The target is translationally controlled tumor protein 1 from turtles (Testudines). The modelled site lies mainly on its loops and strands, along two stretches, K129 to Q132 and L148 to V155.

Target sequence: MIIYRDCISQDEMFSDIYSIREVADGLCLEVEGKMVTRTEGQIADALIGGNASSEAVEEGTDPTVITGVDIVMNHHLQETSFTKESYKKYIKDYMKAIKARLEEHKPDRVKPFMTGAAEQVKHILANFKNYQFFVGENMNPDGMVALLDFREDGVTPYMIFFKDGLETEKC

The binder is a nanobody of 113 residues, with three variable loops (CDR1, CDR2 and CDR3) on a supporting framework.

Starting design: DVQLVESGGGLVQPGGSLRLSCAASESISSIRRMAWYRQGPGEQRELVAVIYSDGKTVYADSVKGRFTISRDNAKNMVYLLMSNLRPEDTAVYYCNRGGLDPWGQGTQVTVSS

Residues are numbered sequentially along each chain, not by an antibody scheme. All structures and binding outcomes here are computed, and none is measured. Each step makes a mutation in the baseline, the best design so far, and is compared with it.

## Step 1: D101S

Q: What happens when serine replaces the aspartate at position 101 of CDR3?

A: D101S is predicted to strengthen binding and enters the baseline. Both residues hydrogen-bond to the target's Q132 through their backbone, so that contact does not explain the gain. Removing a negative charge may be what helps.

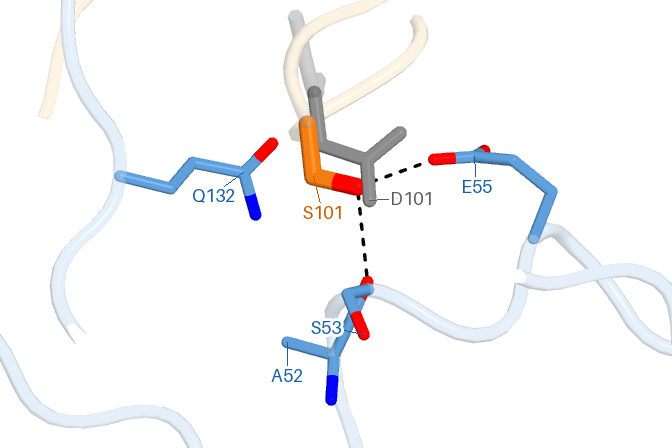
D101S near target residues A52, S53, E55 and Q132, with the old side chain gray, the new one orange and the target's residues blue. In every panel, a dashed line is a polar contact in that particular model; the description keeps to bonds found in a majority of the models.

## Step 2: L100R

Q: How does arginine compare with leucine at the neighboring CDR3 position?

A: L100R scores far below the baseline and is dropped. L100 rests against the target's N130, Q132 and F150, whereas the arginine variant cannot be placed reliably. A long, charged side chain probably fits poorly where a compact hydrophobic one meets an aromatic residue.

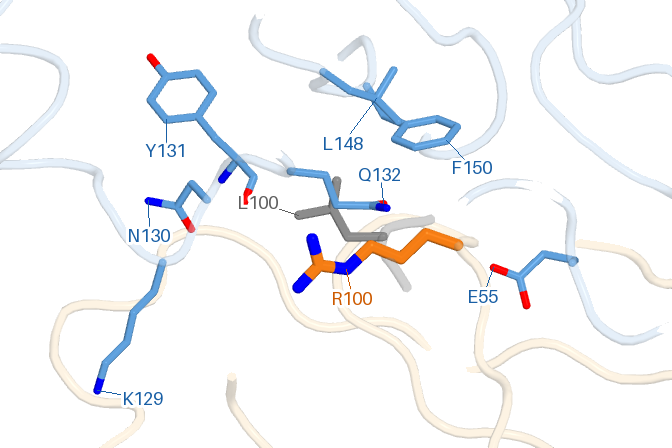
L100R laid onto the baseline's pose, with target residues including N130, Q132 and F150.

## Step 3: T57P

Q: What does a proline do in place of T57 in CDR2?

A: Predicted affinity is higher with T57P, and the mutation is kept. Neither residue makes a lasting contact with the target, so the interface offers no explanation. Proline restricts the backbone and might steady the loop.

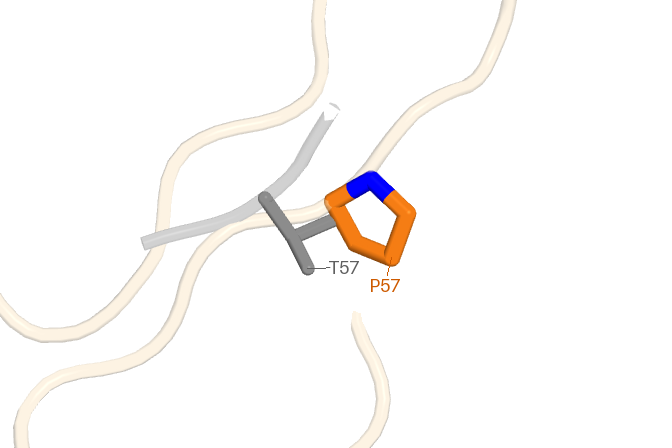
T57P, with no target residue near enough to be drawn.

## Step 4: G98E

Q: What follows when G98 in CDR3 becomes glutamate?

A: G98E is predicted to weaken binding sharply, so glycine stays. G98 only grazes the target's F150 and G154, and with glutamate the bound arrangement becomes uncertain. There may be no room for the side chain, or the loop may need glycine's backbone freedom.

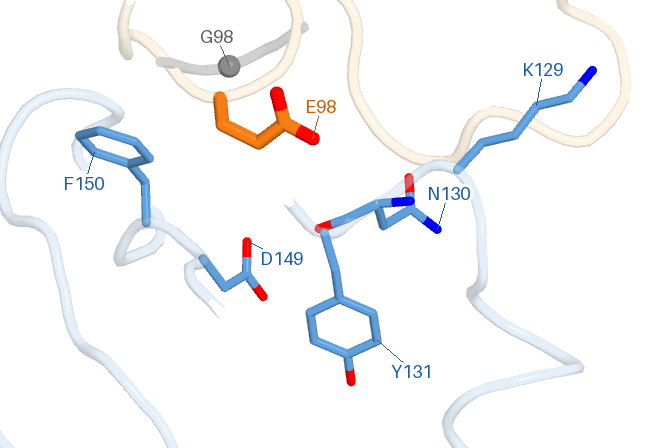
G98E superimposed on the baseline's pose, with target residues K129, N130, Y131, D149 and F150.

## Step 5: S27T

Q: Threonine is serine with an extra methyl group. How does it fare at position 27 of CDR1?

A: S27T scores below the baseline and is set aside. The backbone hydrogen bond to the target's K129 survives, leaving the decline unexplained by contacts. A branched side chain may suit this part of the loop less well.

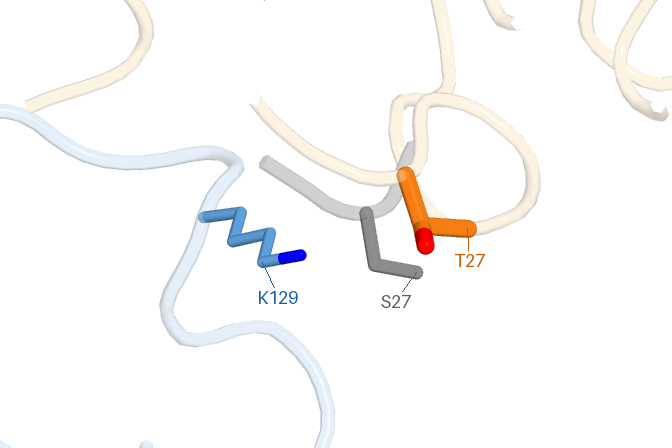
S27T beside the target's K129.

## Step 6: R33E

Q: What is the effect of reversing the charge at position 33 of CDR1?

A: With R33E, predicted affinity is much lower, and the baseline stands. R33 forms salt bridges with the target's D149 and E152, lies against F150 and hydrogen-bonds to that residue's backbone. The variant yields no dependable model of the complex, plausibly because glutamate repels the acids that arginine attracts.

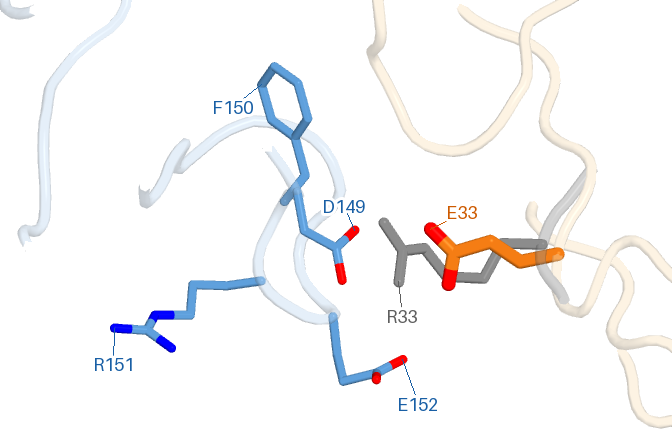
R33E laid onto the baseline's pose, with target residues D149, F150, R151 and E152.

## Step 7: G99A

Q: How does the design respond to alanine in place of G99 in CDR3?

A: G99A is predicted to diminish binding greatly and is not kept. G99 lightly brushes the target's F150 and G154, yet adding a methyl group leaves the binder without a well-defined placement. As at position 98, tight space or a backbone shape that favors glycine could be responsible.

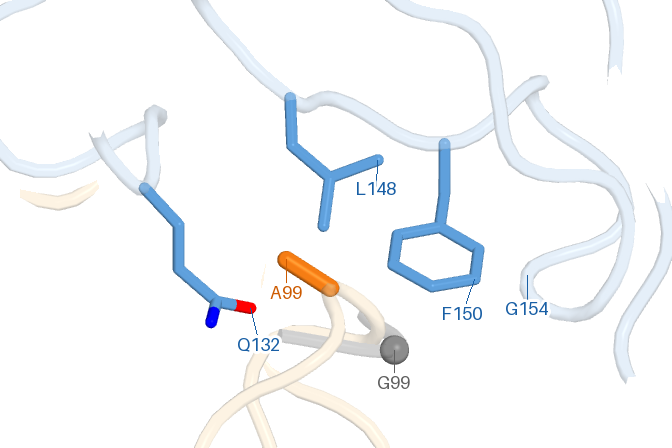
G99A overlaid on the baseline's pose, with target residues Q132, L148, F150 and G154.

## Step 8: Y52S

Q: What comes of shrinking Y52 in CDR2 to serine?

A: Y52S scores above the baseline and joins D101S/T57P. The tyrosine's hydrogen bond to the target's E152 disappears, and serine has no regular partner on the target. However, the binder's R33 gains a hydrogen bond to the backbone of the target's R151. Removing the ring may let R33 settle more favorably, a reason to look beyond the mutated residue when judging a change.

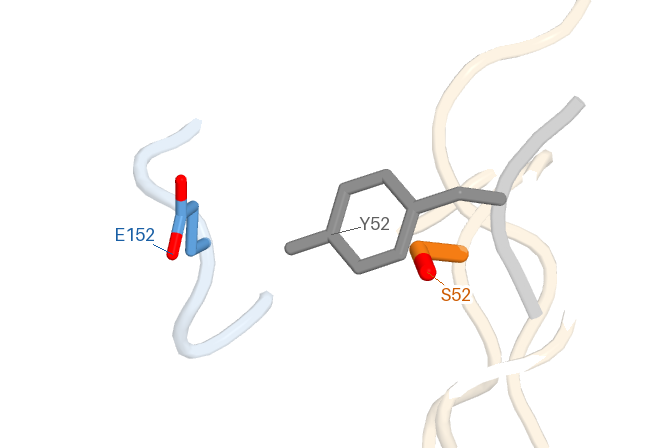
Y52S with the target's E152.

## Step 9: I31D

Q: What happens if aspartate takes the place of I31 in CDR1?

A: I31D scores far below the baseline, which keeps its isoleucine. I31 leans on the target's K129, while the variant has no reliable binding geometry. An acid might seem a natural partner for lysine, but much of lysine's side chain is hydrocarbon, and nonpolar packing appears to matter here.

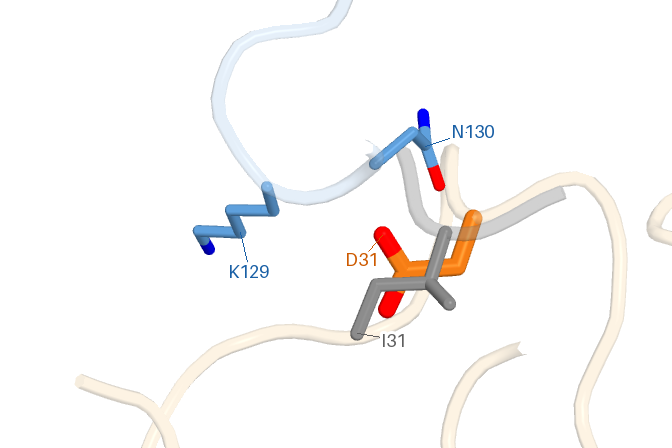
I31D laid onto the baseline's pose, with target residues K129 and N130.

## Step 10: S101D

Q: With T57P/Y52S now present, what does restoring aspartate at CDR3 position 101 do?

A: S101D is predicted to weaken binding greatly, so serine remains. Aspartate keeps the backbone hydrogen bond to the target's Q132 and also presses against that residue, but it sits close to the target's E79. Repulsion between these acids would account for both this result and step 1.

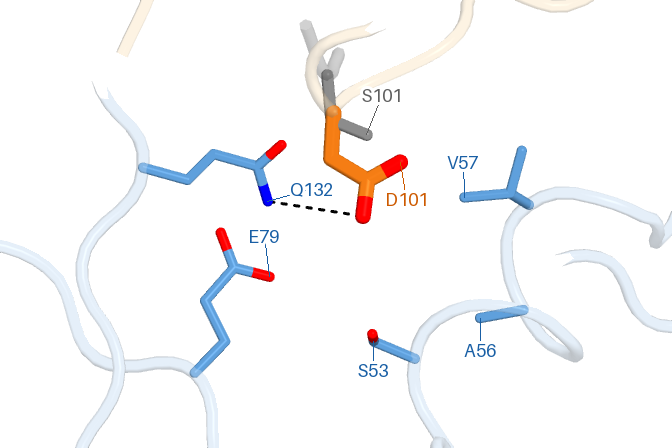
S101D among target residues S53, A56, V57, E79 and Q132.

## Step 11: E26G

Q: How does the binder fare when E26 in CDR1 becomes glycine?

A: Predicted affinity is far lower with E26G, and it is discarded. E26 lies against the target's K129 and forms a salt bridge with it, whereas glycine holds no steady contact. The binder also shifts, and its R33 loses both the hydrogen bond to the target's R151 backbone and its packing against E152. This suggests that E26 helps position the wider interface.

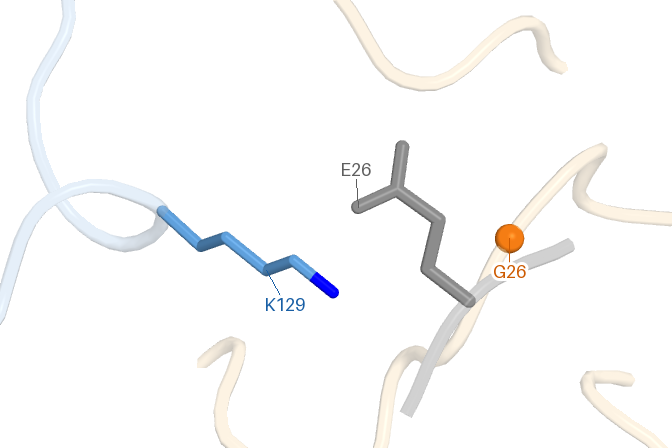
E26G beside the target's K129.

## Step 12: R33K

Q: How does lysine compare with arginine at CDR1 position 33?

A: R33K is predicted to boost binding and is carried forward. Lysine preserves the salt bridge to the target's D149, the hydrogen bond to the F150 backbone and the packing against R151 and E152. It gives up the hydrogen bond to the R151 backbone but adds packing against F150. Taken with R33E, this points to a need for positive charge, with lysine perhaps the better fit.

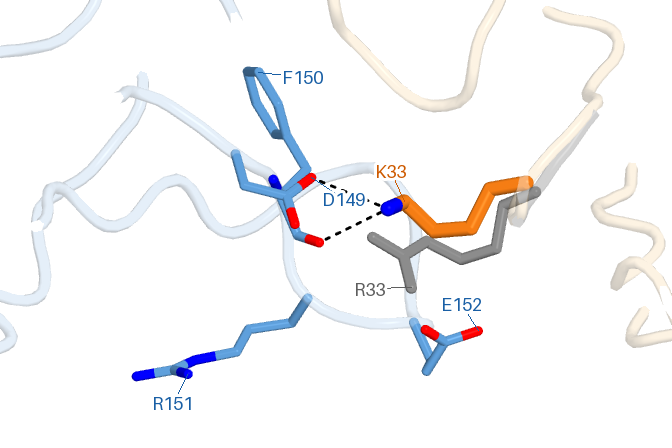
R33K with target residues D149, F150, R151 and E152.

## Step 13: R32S

Q: What does serine do in place of R32, next door in CDR1?

A: R32S lowers predicted affinity, so arginine is retained. Serine maintains the backbone hydrogen bond to the target's N130, but loses the packing against it and the salt bridges to the target's D149 and E152. These side-chain losses are the likely cost.

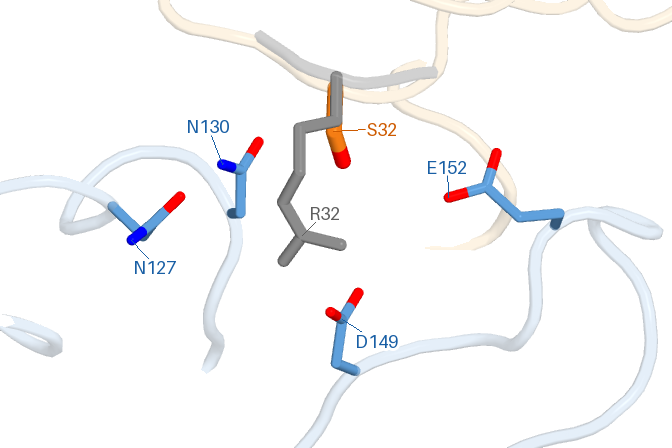
R32S with target residues N127, N130, D149 and E152.

## Step 14: R97P

Q: What results from putting proline at position 97 of CDR3?

A: R97P scores far below the baseline and is rejected. R97 hydrogen-bonds to the backbone of the target's K129, and the proline variant cannot be positioned with confidence. Proline cannot donate such a bond, and its ring may also distort the start of the loop.

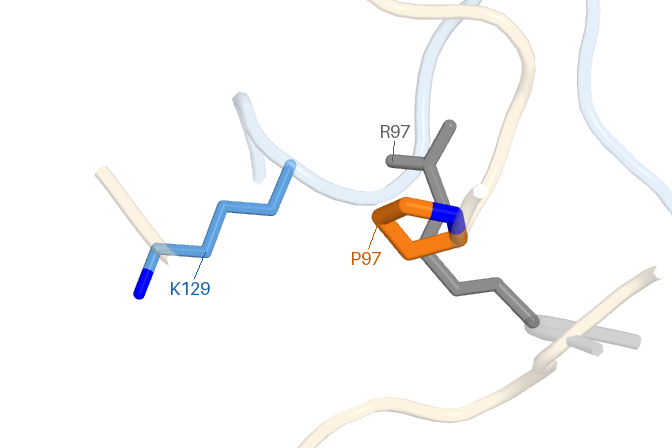
R97P with the target's K129.

## Step 15: S27W

Q: How does tryptophan fare in place of S27 in CDR1?

A: S27W is predicted to diminish binding sharply, leaving the baseline unchanged. S27 hydrogen-bonds through its backbone to the target's K129, while the variant gives no trustworthy bound model. Since threonine also scores below serine, this position seems to tolerate little extra bulk.

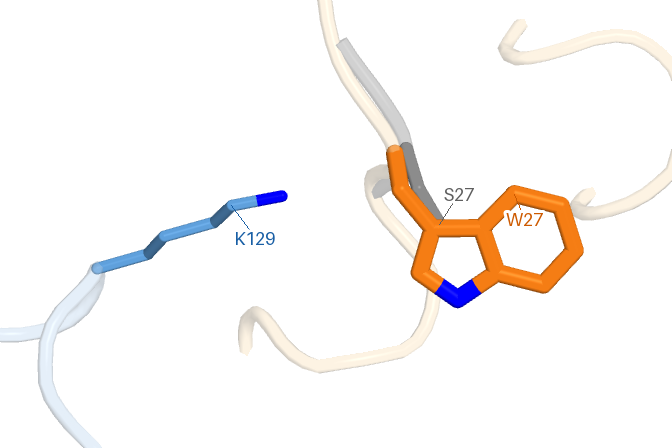
S27W superimposed on the baseline's pose, beside the target's K129.

## The resulting design

The best design carries R33K/Y52S/T57P/D101S. It scores far above the starting nanobody, and its interface is predicted with confidence.

Final sequence: DVQLVESGGGLVQPGGSLRLSCAASESISSIRKMAWYRQGPGEQRELVAVISSDGKPVYADSVKGRFTISRDNAKNMVYLLMSNLRPEDTAVYYCNRGGLSPWGQGTQVTVSS

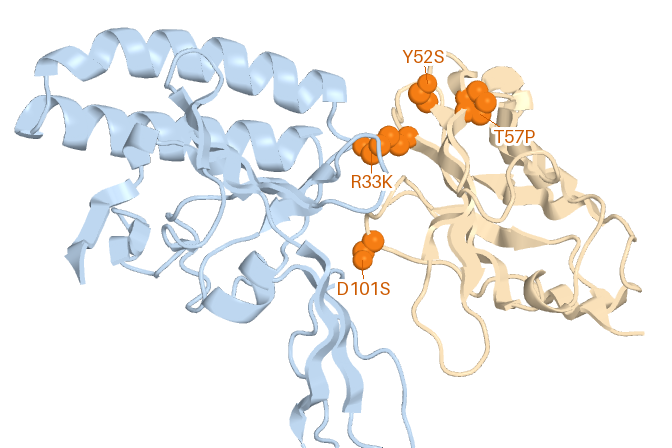
The whole final complex, with the target pale blue, the binder pale orange and the side chains that differ from the start as orange spheres.

## What this target wants

The predictions favor an interface carried by CDR1 and CDR3. In CDR1, they favor matching charges: an acid at 26 for the target's K129, arginine at 32 for its D149 and E152, and a positive residue at 33, preferably lysine, for D149. A small serine at 27 and a hydrophobic isoleucine at 31 complete this loop's hold on K129.

In CDR3, they favor arginine at 97 to reach the target's K129 backbone, glycines at 98 and 99, leucine at 100 against the target's N130, Q132 and F150, and neutral serine at 101. In CDR2, S52 and P57 are preferred although neither steadily touches the target. Framework residue Y37 hydrogen-bonds to the target's G154 backbone, but its importance is untested.

The predictions argue against acids at binder positions 31, 33, 98 and 101, extra bulk at 27 or on the CDR3 glycines, proline at 97, arginine at 100, and removing the charged side chains at 26 and 32.